Biochemist: The target is a PilZ domain-containing protein from Desulfobulbus.

Target sequence: MDKRQYPRIKVRNMHIDVSDGIGACSGTVHDISRSGLCLFDLPARVGRKSASYTVVVSHGDRLFKFRVRPRWQTADRLYKRMGVEIADPPARWRDYVHALEPVARRNG

Starting nanobody, numbered sequentially rather than by an antibody scheme: QVQLQESGGGLVQAGGSLRLSCAASGRTFSTTPMGWFRQAPGKEREFVAAIFSYAGITNYADSVKGRFTISRDNAKNTVYLQMNSLKPEDTAVYYCAANRFFYPDSEDAYWGQGTQVTVSS

Predicted structure:
């Protein structure tokens, strides 16, 4: 089986708080994988001063705290979008995301 | 009109403790981040601690981890900073912040006027 990355899943009503060592902000999560997140609605100044940030992700009654590394960012009018990689994804996170993944390859 | 009012600062010997309070009025902040910053003379305002929207999840600056505890009482619209094992380098004016964004130079955040903490050796 040749898989280069875990599947990405678009989500609704998933929120993120970011602490980058200079300040804190809230944003929204557009999509997730077992190892990463795509973040929307971040202020443009969200940190270029650190190689990694602490985030708290909430979805329903589920909460996850971990460190992420920025991988890309792009302007989105008055805000920015940011792709981040989870530094050491907790098993709770990987299992949660896995349960949300489409069943695409059961016997392949 | 939103206002944040800090209290609980003062003079304390090294090794001592203080508890800061920040009472918010004019709006409820139960679902937004709140936090504490500090500014020592001649230095930029720096992050100390944040408490996030849910379940008391917190983050701390490395310099205060294990000594400071941030907490929130949503019924009182108030955030607290319990400061233990204080050191002279903790001497600063402590500021409360709230809103979706709170960066030191941000006009998007609400800030208190600050409370002085002085730690003597």

Structural biologist: Every structure and binding outcome here is a computer prediction, not a measurement.

Biochemist: The first step is R100L, in the binder's CDR3. The arginine rests on target S26, pairs backbones with it, and hydrogen-bonds to the backbone of target S26 and D41. Does the variant bind less well than the template, our best design so far?

Structural biologist: Yes, less well in the prediction, with no reliable pose. Leucine's side chain cannot donate hydrogen bonds, which may be the problem.

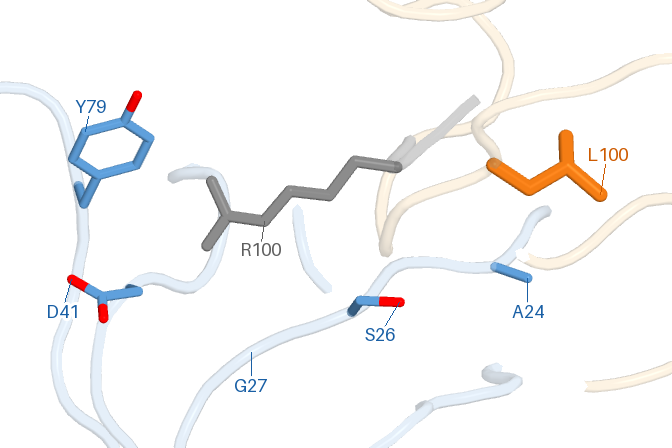
R100L overlaid on the template's pose near target S26 and D41, with the old side chain gray, the new one orange and target residues blue. In every panel, a dashed line is a polar contact in that particular model; a bond that most other predictions lack is treated as absent in the text.

Biochemist: How does R100Y, replacing the same arginine, change binding?

Structural biologist: It erodes predicted binding, again leaving the pose uncertain. Probably neither leucine nor tyrosine reproduces arginine's flexible reach to the target backbone.

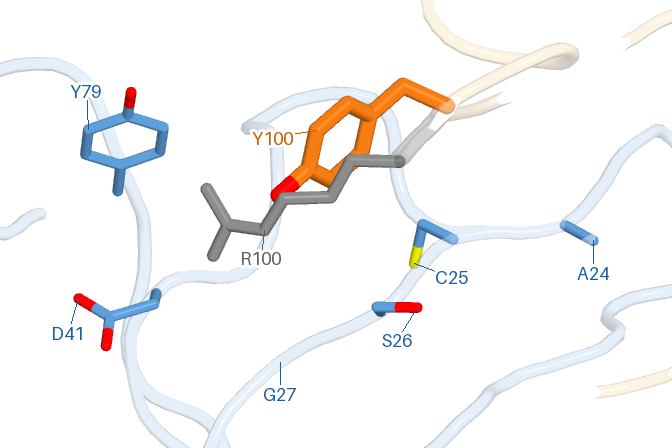
R100Y overlaid on the template's pose near target S26 and D41.

Biochemist: F101 in CDR3 lies against target C25, P43 and Y79. Does F101M gain or lose affinity?

Structural biologist: Neither; predicted affinity is about conserved, so the template stays. Methionine keeps C25 and P43 but loses Y79, and binder T58 loses its backbone hydrogen bond to target K65. A flexible hydrophobic side chain seems sufficient here.

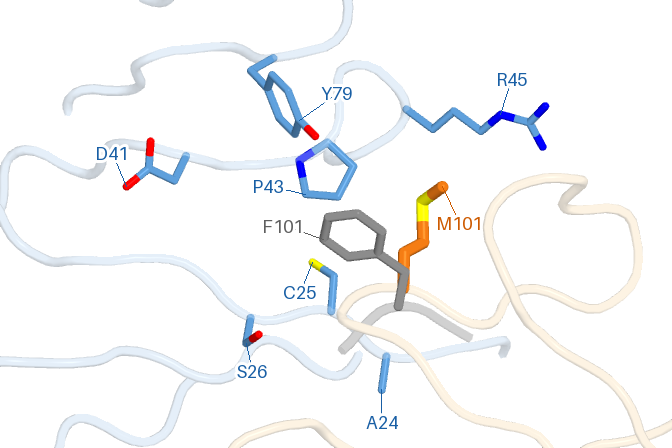
F101M beside target C25, P43 and Y79.

Biochemist: Y103 in CDR3 hydrogen-bonds to target D20 and covers I22, G23, A24 and C25. What is the impact of Y103N?

Structural biologist: Computed binding strength decreases, and no dependable pose emerges. Asparagine can hydrogen-bond, but likely lacks the length and broad face to span that stretch.

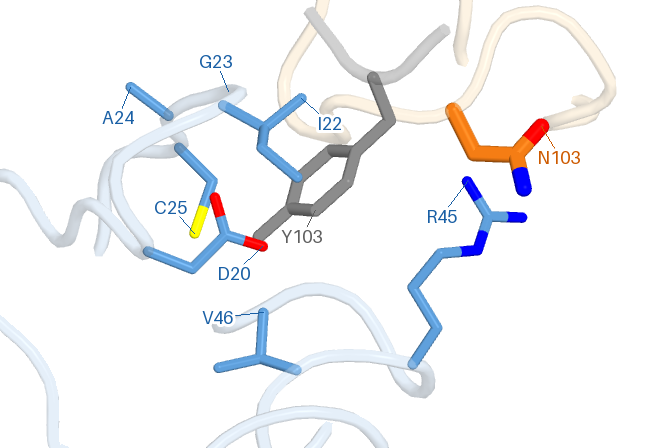
Y103N with target D20 and I22 through C25.

Biochemist: In CDR2, F52 sits on target D17, S19 and V56. Would F52W help or hurt?

Structural biologist: Hurt, as modelled. The binder has no convincing placement, perhaps because the larger indole crowds these strand residues.

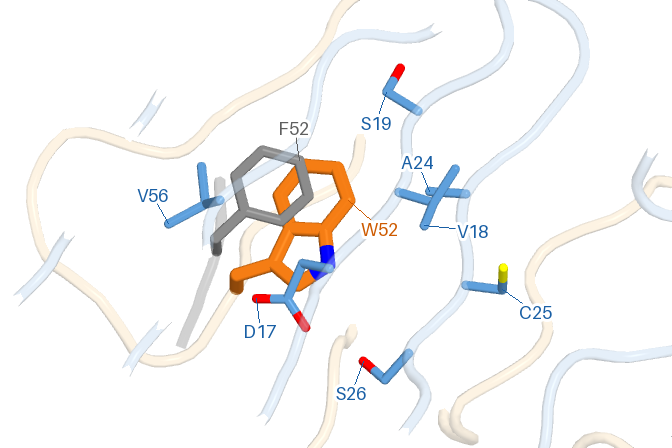
F52W near target D17, S19 and V56.

Biochemist: D105 in CDR3 only grazes target R45. With D105E, is binding tightened or loosened?

Structural biologist: Seemingly neither, in the prediction, and the substitution is not kept. The longer glutamate forms a salt bridge with R45, and binder F47 meets target I22. Competition from water may limit what that charge pair is worth.

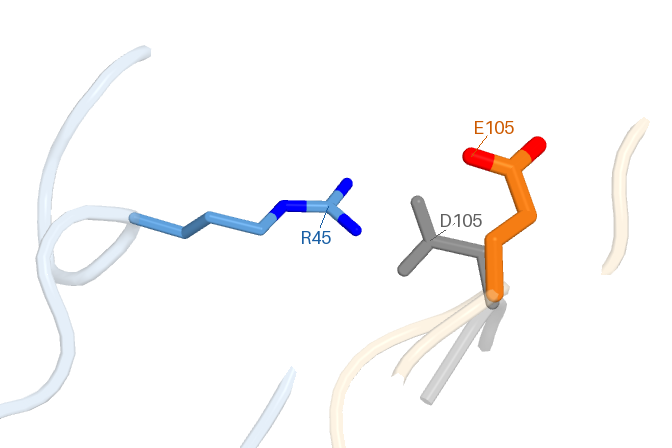
D105E beside target R45.

Biochemist: Back to the phenylalanine on target D17, S19 and V56. Does F52V bind less well than the template?

Structural biologist: Yes, it is predicted to, and its pose is unresolved. With both larger and smaller replacements doing worse, phenylalanine's size and shape appear to suit this spot.

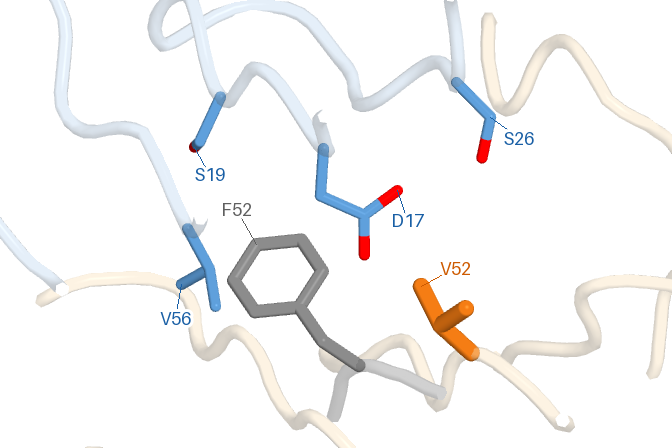
F52V near target D17, S19 and V56.

Biochemist: P104 in CDR3 leans on target I22. What does P104Y do to binding?

Structural biologist: It erodes modelled binding, with no trustworthy pose. Proline may hold the loop in shape, or tyrosine may simply be too bulky.

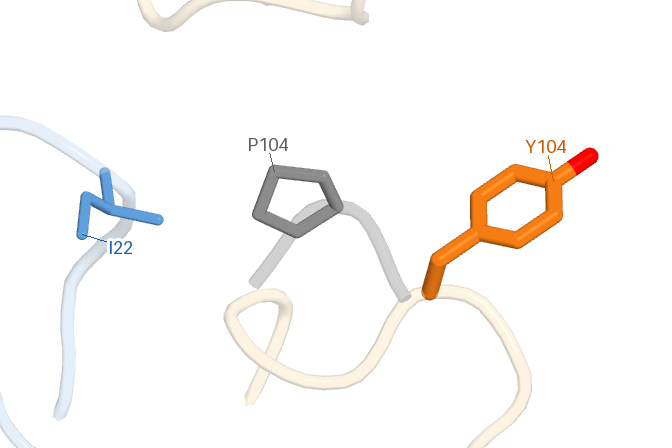
P104Y overlaid on the template's pose beside target I22.

Biochemist: Next, Y103D, P104Y and S106T come together in CDR3. Y103 spans target D20 and I22 through C25, P104 touches I22, and S106 has no steady partner. Is affinity gained or lost?

Structural biologist: Predicted affinity is lost, and the placement is uncertain. P104Y already hurts alone, and aspartate could repel target D20, but the contributions cannot be separated.

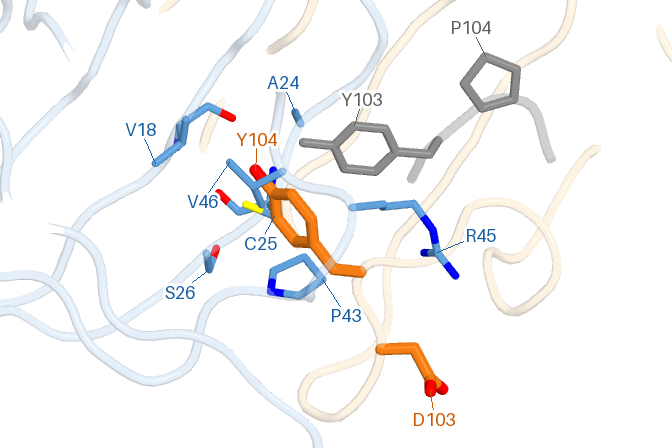
Y103D and P104Y overlaid on the template's pose near target A24, C25 and R45.

Biochemist: Y54 in CDR2 contacts target S58 and L63. How does Y54D affect binding strength?

Structural biologist: It decreases in the model, which finds no firm pose. A short, charged side chain is presumably a poor substitute for a ring against leucine.

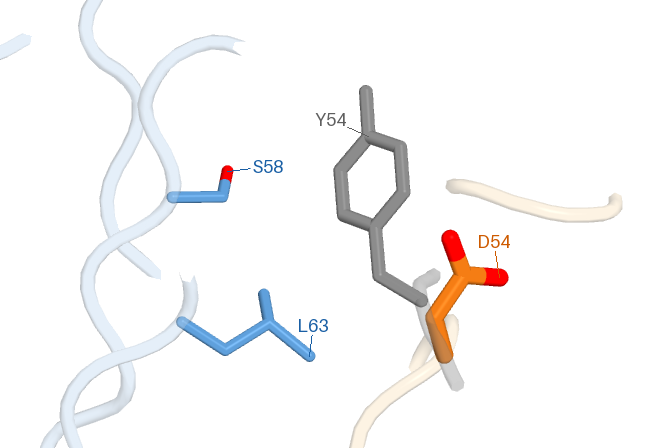
Y54D near target S58 and L63.

Biochemist: F102 in CDR3 rests on target A24, and their backbones hydrogen-bond. Would F102M help or hurt?

Structural biologist: Help, by the prediction, so this becomes the template. Methionine keeps both interactions, and framework F47 of the binder now meets target I22 and G23. Binder S53 loses its backbone hydrogen bond to target D17, and Y103 its contact with target A24. A more pliable side chain may let the binder settle differently.

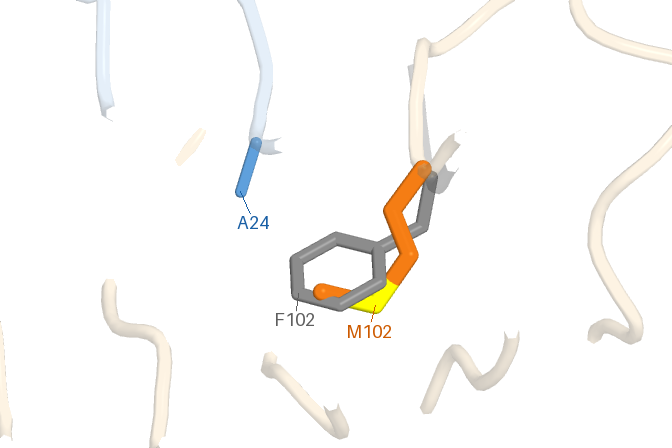
F102M beside target A24.

Biochemist: S53 in CDR2 now only brushes target D17. Does S53R tighten or loosen binding?

Structural biologist: Tightened, by the look of the prediction, and it joins the template. Arginine just skims target H15 and D17, so the contacts explain little. Attraction to the aspartate is possible, but no salt bridge appears.

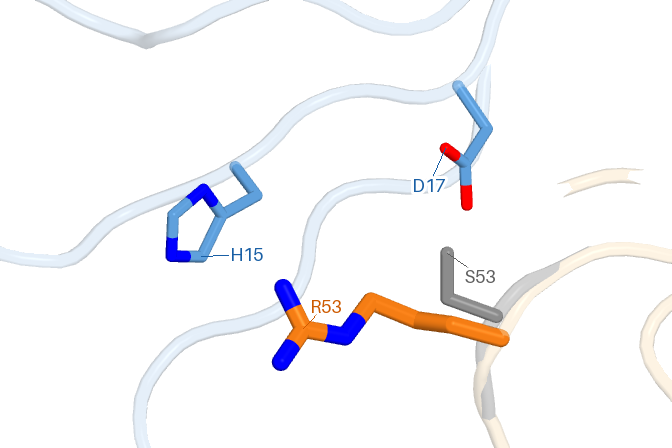
S53R near target H15 and D17.

Biochemist: Now G56A and N59F in CDR2, with F101Y in CDR3. G56 has no steady contact, N59 touches and hydrogen-bonds to target S19, and F101 currently lies on target L42, P43 and Y79. Does this variant bind less well than the template?

Structural biologist: No, it is predicted to bind better, and all three carry forward. F59 spreads over target D17, V18, S19, A24, T54 and V56. A56 grazes target L63, and Y101 sits on target C25 and P43.

Elsewhere, binder F52 reaches target C25 and binder I57 reaches target D17. Binder F37 leaves target G23, R100 loses its packing and backbone pairing with target S26, and the binder's K65 approaches the like-charged target R67. Covering the strands with a ring plausibly outweighs the lost hydrogen bonds, though no substitution can be credited alone.

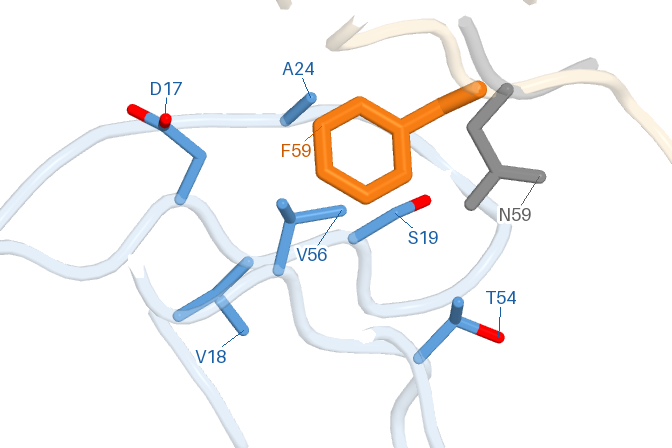
N59F with target D17, V18, S19, A24, T54 and V56.

Biochemist: I57 in CDR2 nestles against target D17, V56 and L63. How does I57L change binding?

Structural biologist: It sharply erodes predicted binding. Leucine retains only V56. The two side chains are isomers, so the position of the branch probably decides the fit.

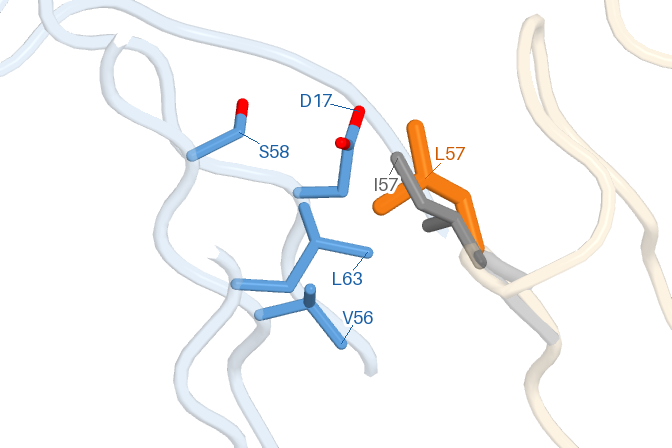
I57L near target D17, V56 and L63.

Biochemist: T31 in CDR1 makes no lasting target contact. Does T31E gain or lose affinity?

Structural biologist: Neither; computed affinity is about the same, and the template stands. Glutamate finds no partner either, which likely explains it.

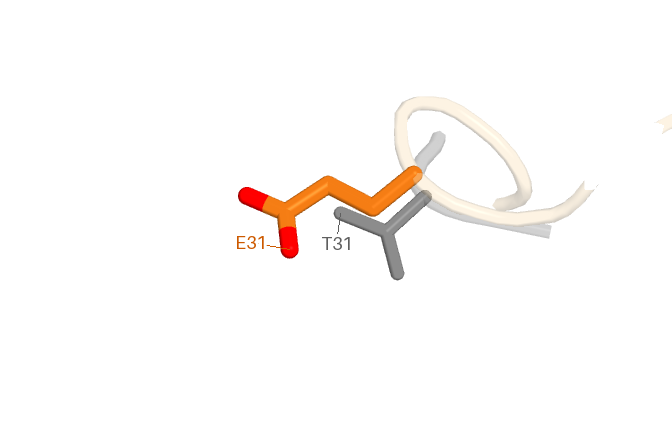
T31E, with no target residue close enough to draw.

Biochemist: Y103 now hydrogen-bonds to target D20 and lies across I22, G23, A24 and R45. What is the impact of Y103H?

Structural biologist: Predicted binding strength drops steeply. Histidine makes only glancing contact with I22 and R45, and the bond to D20 is gone. As with asparagine, a shorter side chain seems unable to both cover the loop and reach the aspartate.

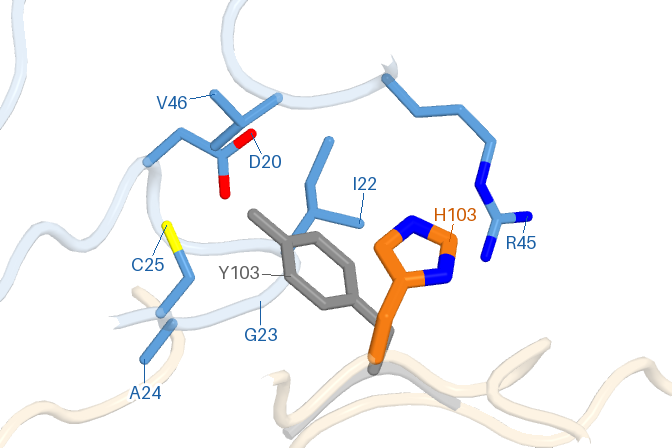
Y103H near target D20, I22, G23, A24 and R45.

Biochemist: Take I57L and Y103H together with A109G. I57 touches target D17, V56 and L63, Y103 holds the target's D20 loop and R45, and A109 in CDR3 has no steady contact. Help or hurt?

Structural biologist: Hurt, and badly, in the prediction, with no credible pose. I57L and Y103H each cause a large loss alone, so they probably suffice to explain it.

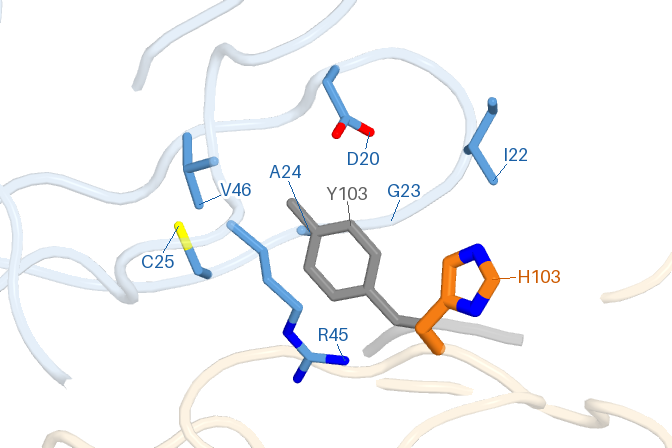
Y103H in the combined variant, near target D20, I22 and R45.

Biochemist: And with A109G alone, at that non-contacting position, is binding tightened or loosened?

Structural biologist: Seemingly neither, as modelled, so the template is unchanged. Glycine also stays clear of the target, and the methyl group appears dispensable.

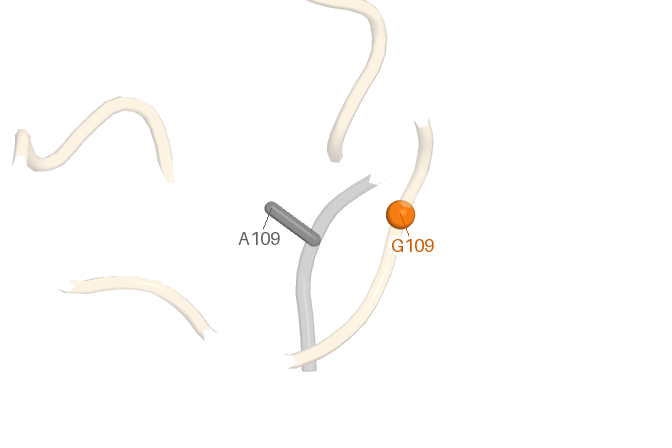
A109G, with no target residue close enough to draw.

Biochemist: Which design is best overall?

Structural biologist: The one carrying S53R, G56A, N59F, F101Y and F102M. It is predicted to bind far better than the start, with moderate confidence in its interface.

Final sequence: QVQLQESGGGLVQAGGSLRLSCAASGRTFSTTPMGWFRQAPGKEREFVAAIFRYAAITFYADSVKGRFTISRDNAKNTVYLQMNSLKPEDTAVYYCAANRYMYPDSEDAYWGQGTQVTVSS

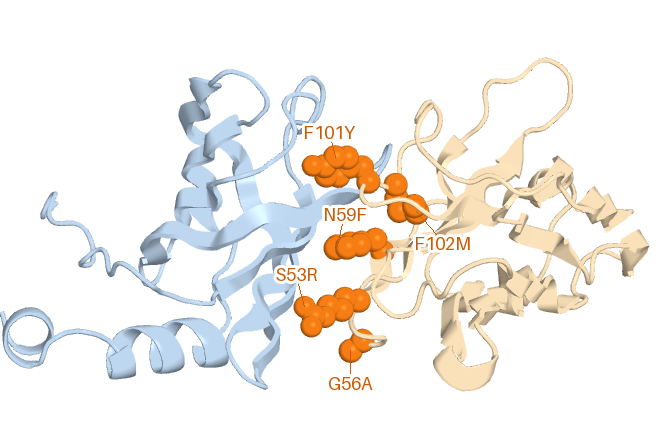
The final complex, target pale blue and binder pale orange, with side chains that differ from the start as orange spheres.

Biochemist: What does this target want from a binder?

Structural biologist: The predictions favor closely fitted hydrophobic side chains from CDR2 on the target's strands, around D17, S19, V56 and L63. That means phenylalanine at binder position 52, isoleucine at 57 and probably phenylalanine at 59, which is only tested in combination. Arginine is preferred to serine at 53, for unclear reasons.

In CDR3, they favor tyrosine at 103 to cover the target's I22 and G23 and hydrogen-bond to its D20, with proline at 104. Methionine at 102 keeps the backbone bond to target A24, while 101 accepts several largely hydrophobic side chains against target P43. Framework F47 adds packing on the target's loop, and either acid at 105 can pair with target R45.

The predictions argue against resizing F52, shortening Y103, or putting leucine at 57 or tyrosine at 104. Replacing R100 with leucine or tyrosine, or Y54 with aspartate, also hurts in the starting design, although neither position is a main contact in the final one. The substitutions tried at 31 and 109, away from the target, make little predicted difference.